Engineer: How does a nanobody grip a site made mostly of strands, where backbone groups that need hydrogen-bond partners lie among greasy and polar side chains? The target is a Wzt C-terminal domain-containing protein from Nitrospirales.

Target sequence: MSLRPSLQAIVVCDTIIEDRNTGKKSLVGIFTHLASKAFPCNYPSMSIYFCVTDAEGDYTFSLTLVHLDQNKQIAENTLPTITIKNRLQIVDYGITILHVQFQSPGRYDFRLFANNEFIGNKDFVVIQAKQPAQHSPNL

Starting nanobody: QVQLVESGGGLVRTGGSLRLSCAASGSTSNLNSMKWYRQAPGLQREWIATIFRSGKTNYASSVEGRFTGSRENEETVYLYLNNLEPEDTAVYYCEVQDFLTAKAYWGQGTQVTVSS

Analyst: It has to replace the water it strips from those polar groups while fitting against their nonpolar neighbours. Every verdict on binding here, like every structure, is computed rather than measured. Numbering runs sequentially along each chain and follows no antibody scheme.

Engineer: With the starting design as the incumbent, what does Y59V in CDR2 do?

Analyst: It ranks about level, so the incumbent stays. The binder's Tyr59 hydrogen-bonds to target Gln103 through its backbone. Val59 only grazes that residue, but the backbone of binder Ser61 picks up a bond to it, which may compensate. Binder Asn32 also gains a bond to target Asn77, while binder Gln97 loses contact with target Ile97.

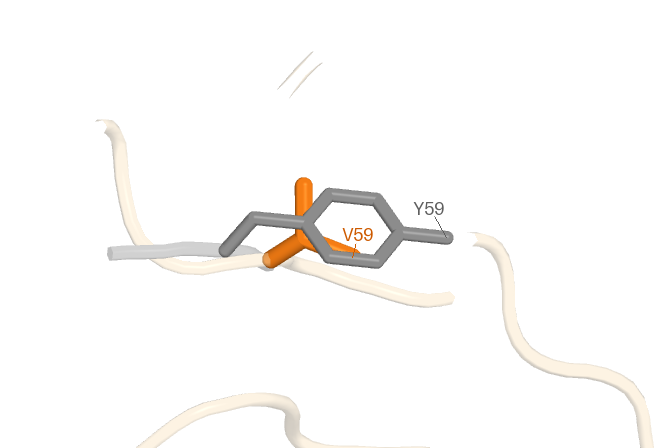
Y59V is shown with the old side chain gray and the new one orange; target residues, blue in close-ups, are too distant to appear here. In every panel, a dashed line is a polar contact in that particular model; the text goes by what most predictions agree on, which may be fewer bonds.

Engineer: What about N58K, next door?

Analyst: That design ranks far lower. The binder's Asn58 rests against target Lys72 and hydrogen-bonds to the backbone of target Gln73. With lysine, no reliable binding arrangement emerges. A longer, positive side chain beside Lys72 is plausibly unwelcome, though that is inference.

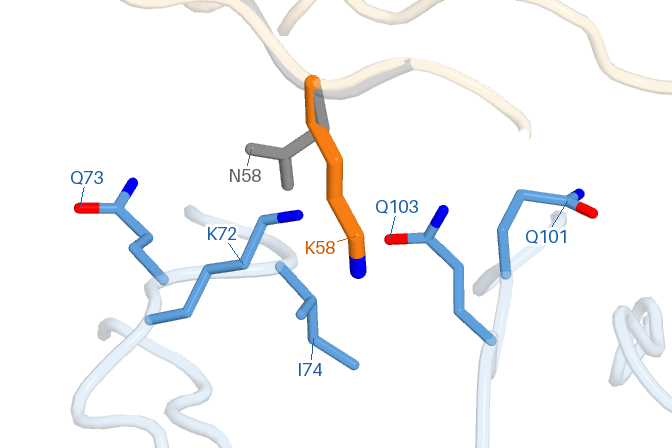
N58K is laid onto the earlier design's pose, beside target Lys72, Gln73, Ile74, Gln101 and Gln103.

Engineer: And T57V, also in CDR2?

Analyst: Predicted binding is essentially unchanged, and Thr57 stays. Neither threonine nor the similarly shaped valine keeps up contact with the target. The bond from binder Asn32 to target Asn77 appears again, without evident benefit.

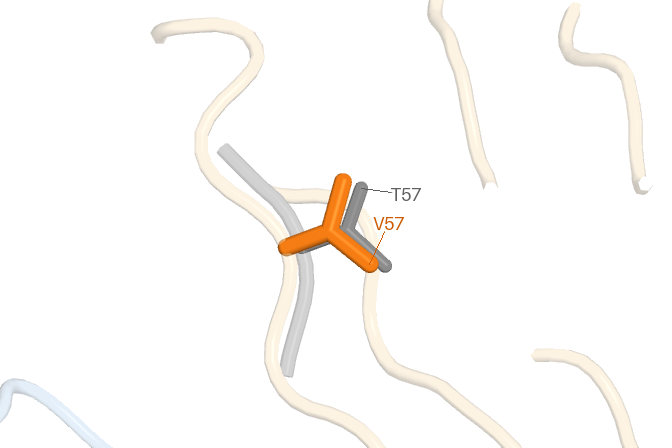
T57V is shown with no target residue near enough to draw.

Engineer: How does N58R fare?

Analyst: It is predicted to diminish binding sharply. The complex is too uncertain to show what, if anything, replaces asparagine's contacts with target Lys72 and Gln73. Arginine shares lysine's length and charge, so the same explanation may apply.

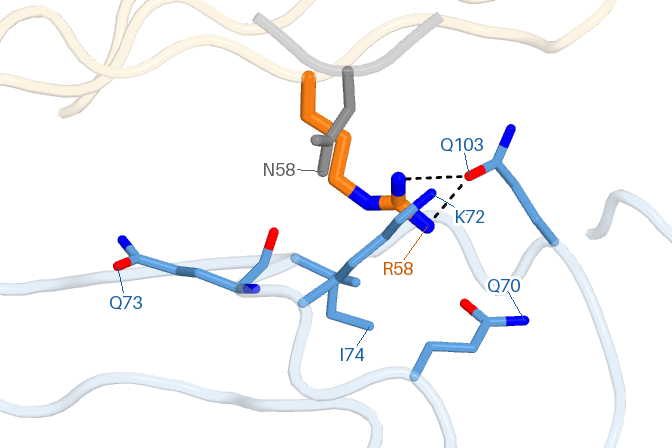
N58R is shown with target Gln70, Lys72, Gln73, Ile74 and Gln103.

Engineer: What happens with E95N in CDR3?

Analyst: The design falls far below the incumbent. The binder's Glu95 lies against target His99 and hydrogen-bonds to it, whereas the asparagine variant has no dependable placement. Asparagine is shorter and neutral, so lost reach, lost charge or both could be responsible.

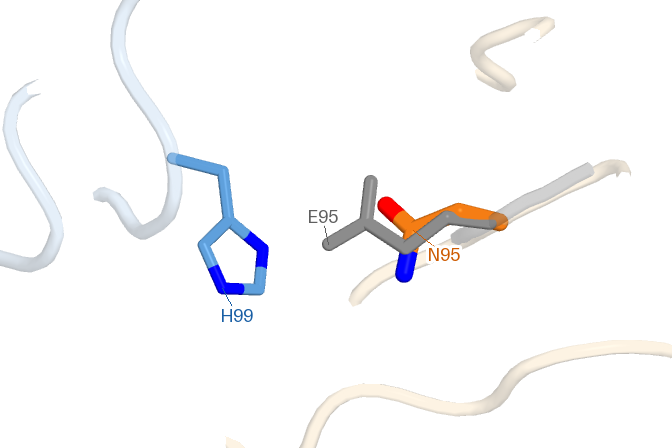
E95N is shown beside target His99.

Engineer: And A102P, further along CDR3?

Analyst: This edit is predicted to boost binding, and the design becomes the incumbent. Pro102 sits against target Thr96, just as alanine does. Binder Asn32 gains its bond to target Asn77, but that also occurs in designs that rank no higher. The contacts therefore leave the gain unexplained; proline's ring may hold the loop in a suitable shape.

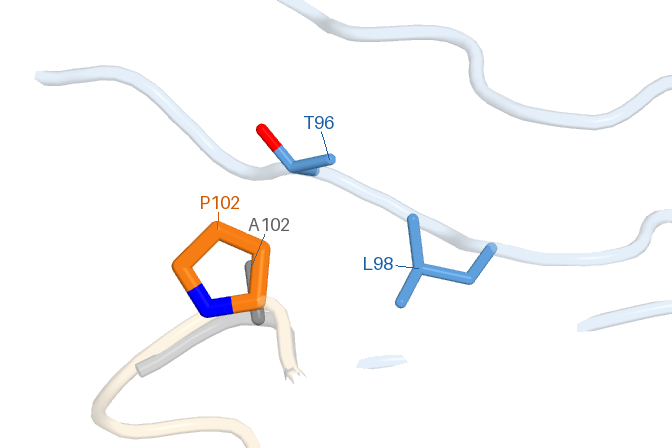
A102P is shown with target Thr96 and Leu98.

Engineer: What does P102G do to that design?

Analyst: It ranks far lower. Glycine gives up the contact with target Thr96 and only brushes target Leu98. Binder Asn32 loses both its bond and its packing with target Asn77, although binder Trp106 gains contact with target His99. With no side chain and great backbone freedom, glycine probably loosens the loop.

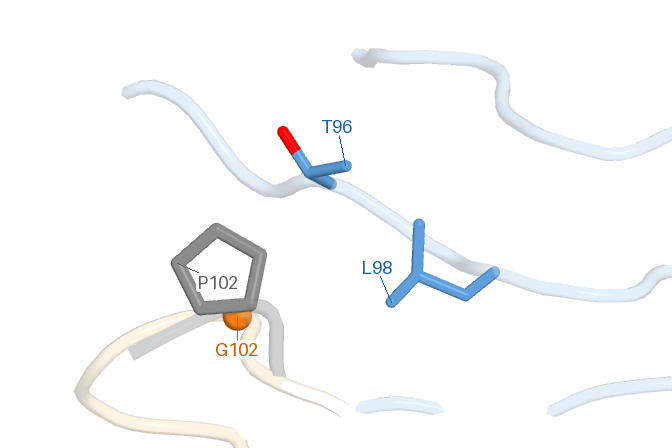
P102G is shown near target Thr96 and Leu98.

Engineer: Back in CDR2, how does N58V compare?

Analyst: It ranks lower than the incumbent. Valine still leans on target Lys72, but its hydrocarbon side chain cannot hydrogen-bond to the backbone of target Gln73. That suggests compactness alone is insufficient here, though the bond from binder Asn32 to target Asn77 disappears too.

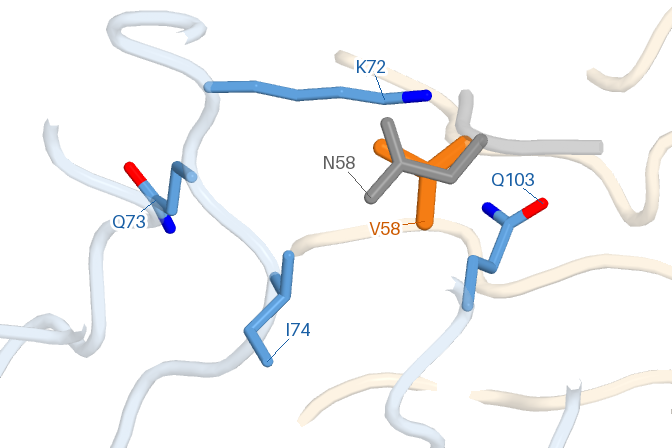
N58V is shown with target Lys72, Gln73, Ile74 and Gln103.

Engineer: And N58R, now with Pro102 in place?

Analyst: Predicted binding again diminishes greatly. This time arginine is modelled touching target Ile74 and bonding to the backbones of target Ile74 and Gln101, in place of the contacts with Lys72 and Gln73. New hydrogen bonds need not repay lost ones, perhaps because pinning down a long, charged side chain is costly.

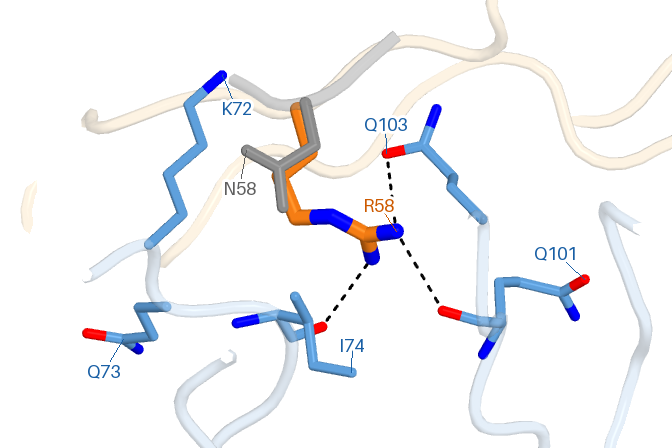
N58R is shown among target Lys72, Gln73, Ile74, Gln101 and Gln103.

Engineer: What about E95R in CDR3?

Analyst: A much lower rank follows. No trustworthy pose emerges to compare with glutamate's hold on target His99. Arginine reverses the charge, adds bulk and offers hydrogen-bond donors where glutamate offers acceptors, any of which could spoil that pairing.

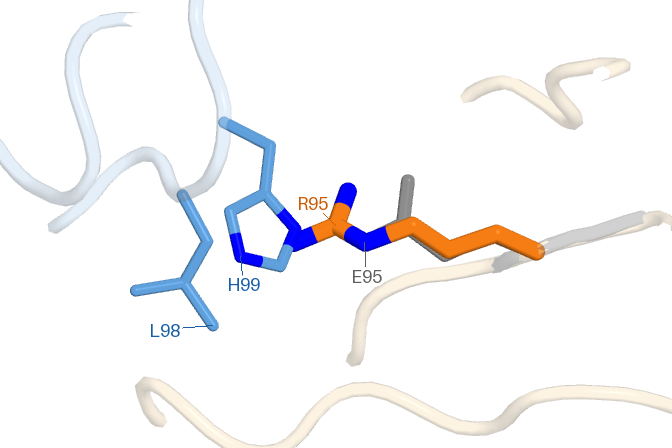
E95R is laid onto the earlier design's pose, near target Leu98 and His99.

Engineer: How does Q97I, in the same loop, turn out?

Analyst: It roughly ties, so Gln97 stays. The binder's glutamine bonds to the backbones of target Thr96 and Leu98 and contacts target Ile97 and Leu98. Isoleucine keeps only the packing against Leu98. Binder Lys35 loses its bond to that residue's backbone, and binder Asn32 its bond to target Asn77. New packing may offset this, as Lys35 meets target Gln101 and binder Pro102 meets Leu98.

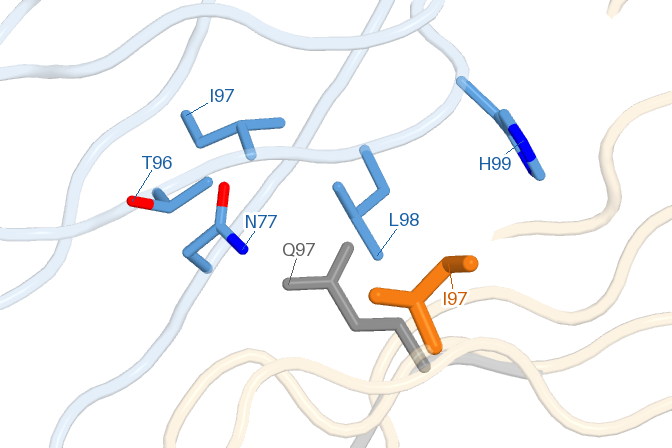
Q97I is shown with target Asn77, Thr96, Ile97, Leu98 and His99.

Engineer: And N32Y in CDR1?

Analyst: The ranking hardly moves, and Asn32 is retained. The binder's asparagine touches target Glu76 and Asn77, bonding to the former's backbone and to the latter. Tyrosine lies against target Thr78 instead. Binder Arg53 also loses its packing with Glu76, and binder Gln97 its bond to the target's Thr96 backbone. The ring's new contact may make up the difference.

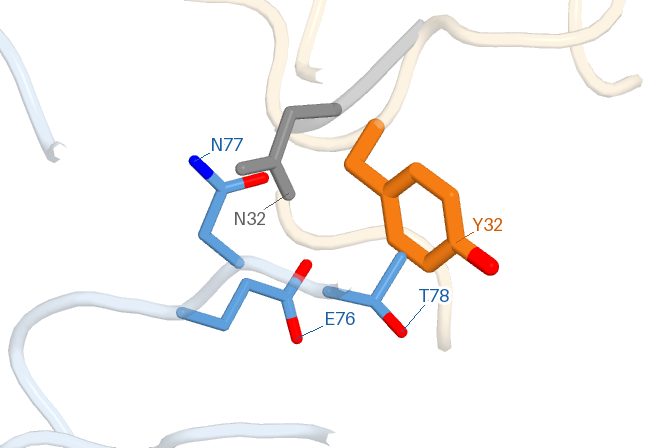
N32Y is shown beside target Glu76, Asn77 and Thr78.

Engineer: What comes of P102T in CDR3?

Analyst: It is predicted to diminish binding. Threonine loses proline's contact with target Thr96 and merely skims target Leu98. The drop is smaller than with glycine, consistent with a position that favors both a restrained backbone and a close fit against Thr96.

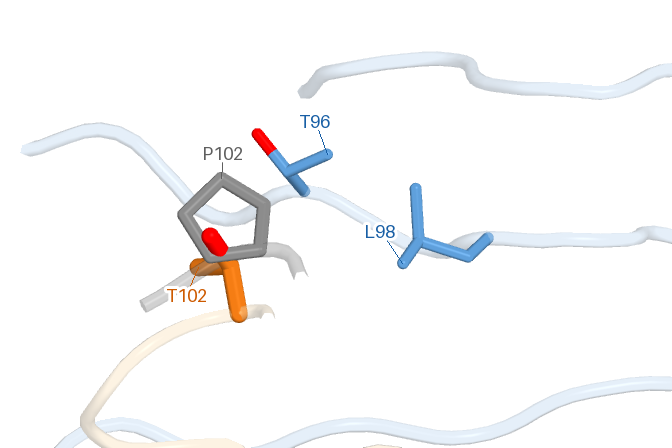
P102T is shown with target Thr96 and Leu98.

Engineer: Where does E95V land?

Analyst: Far below the incumbent. Valine makes no lasting target contact, so the bond and packing with target His99 are gone, and binder Asn32 also lets go of target Asn77. Taken with asparagine and arginine, this suggests the position needs glutamate's combination of reach and an acidic tip.

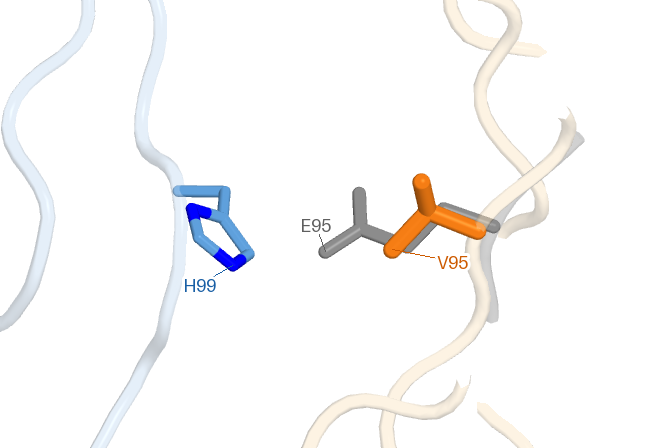
E95V is shown near target His99.

Engineer: What does F52W do in CDR2?

Analyst: It is expected to diminish binding severely. The binder's Phe52 lies along a target strand, touching Gln73, Ile74, Ala75 and Glu76. The tryptophan variant cannot be placed with confidence. Its larger double ring may not fit where a phenyl ring does.

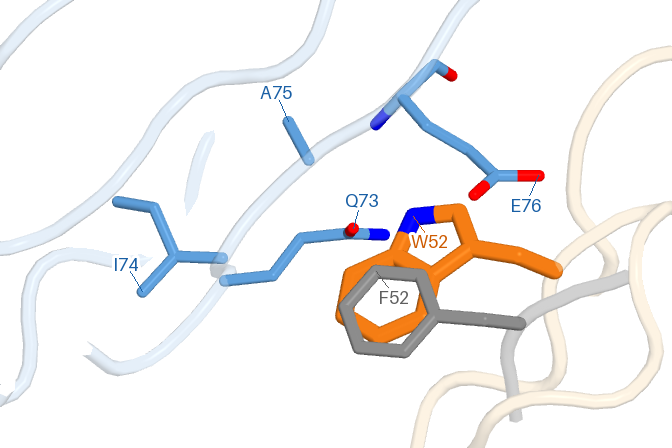
F52W is shown with target Gln73, Ile74, Ala75 and Glu76.

Engineer: And L100I in CDR3?

Analyst: The two designs rank alike, so Leu100 remains. Either side chain rests against target Pro80. They match in size and greasiness, and this loop contact seems indifferent to where the branch falls.

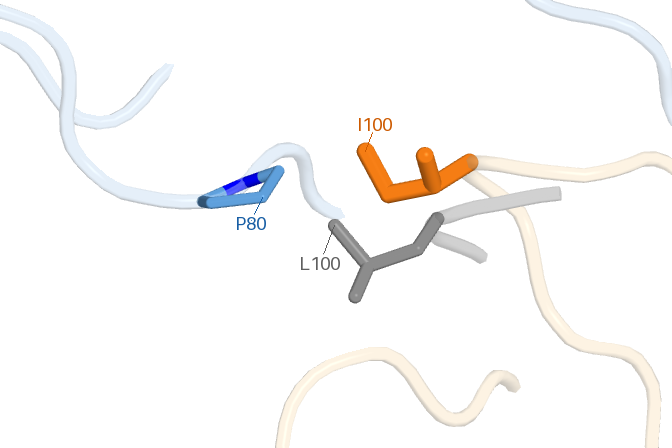
L100I is shown beside target Pro80.

Engineer: How about the neighbouring F99N?

Analyst: It is predicted to boost binding greatly, making this design the incumbent. The binder's Phe99 spreads over target Asn77, Thr78, Leu79 and Pro80. Asn99 touches only Asn77 and Thr78, but hydrogen-bonds to Asn77 and to the backbone of Thr78. Meanwhile binder Asn32 releases Asn77, and binder Trp106 gains contact with target His99. The small amide probably satisfies polar groups that the ring can only cover.

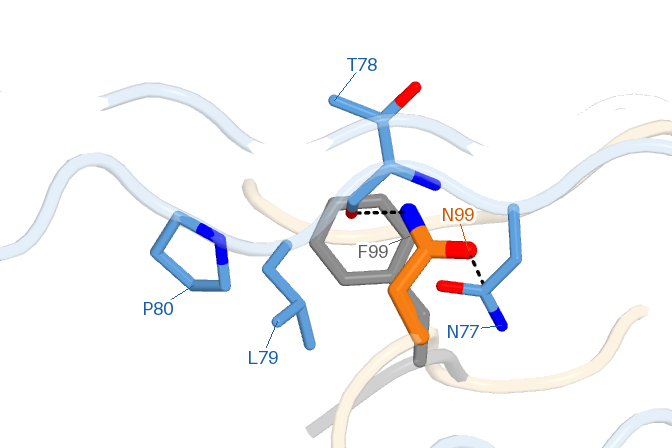
F99N is shown with target Asn77, Thr78, Leu79 and Pro80.

Engineer: Which design is best overall?

Analyst: The one carrying A102P and F99N. It ranks far higher than the start, and its interface is predicted with confidence.

Final nanobody: QVQLVESGGGLVRTGGSLRLSCAASGSTSNLNSMKWYRQAPGLQREWIATIFRSGKTNYASSVEGRFTGSRENEETVYLYLNNLEPEDTAVYYCEVQDNLTPKAYWGQGTQVTVSS

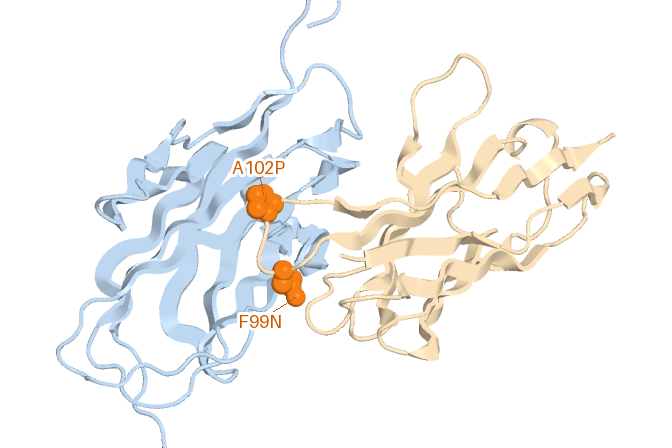
The whole final complex has the target in pale blue and the binder in pale orange, with the side chains changed by A102P and F99N as orange spheres.

Engineer: So what does this target want from a binder?

Analyst: The predictions favor well-placed polar side chains: a compact amide at binder position 58 for the target's Gln73 backbone, glutamate at 95 for target His99, and asparagine at 99 for target Asn77 and Thr78. They also favor phenylalanine at binder position 52, along the target strand from Gln73 to Glu76, and proline at 102, against target Thr96. Binder Asn32, Lys35 and Gln97 add bonds to the target's backbone, although the replacements tried at 32 and 97 are tolerated, as are those at 57, 59 and 100.

On the binder, the predictions argue against long positive side chains or valine at 58, giving up the acid at 95, enlarging the ring at 52, and glycine or threonine at 102.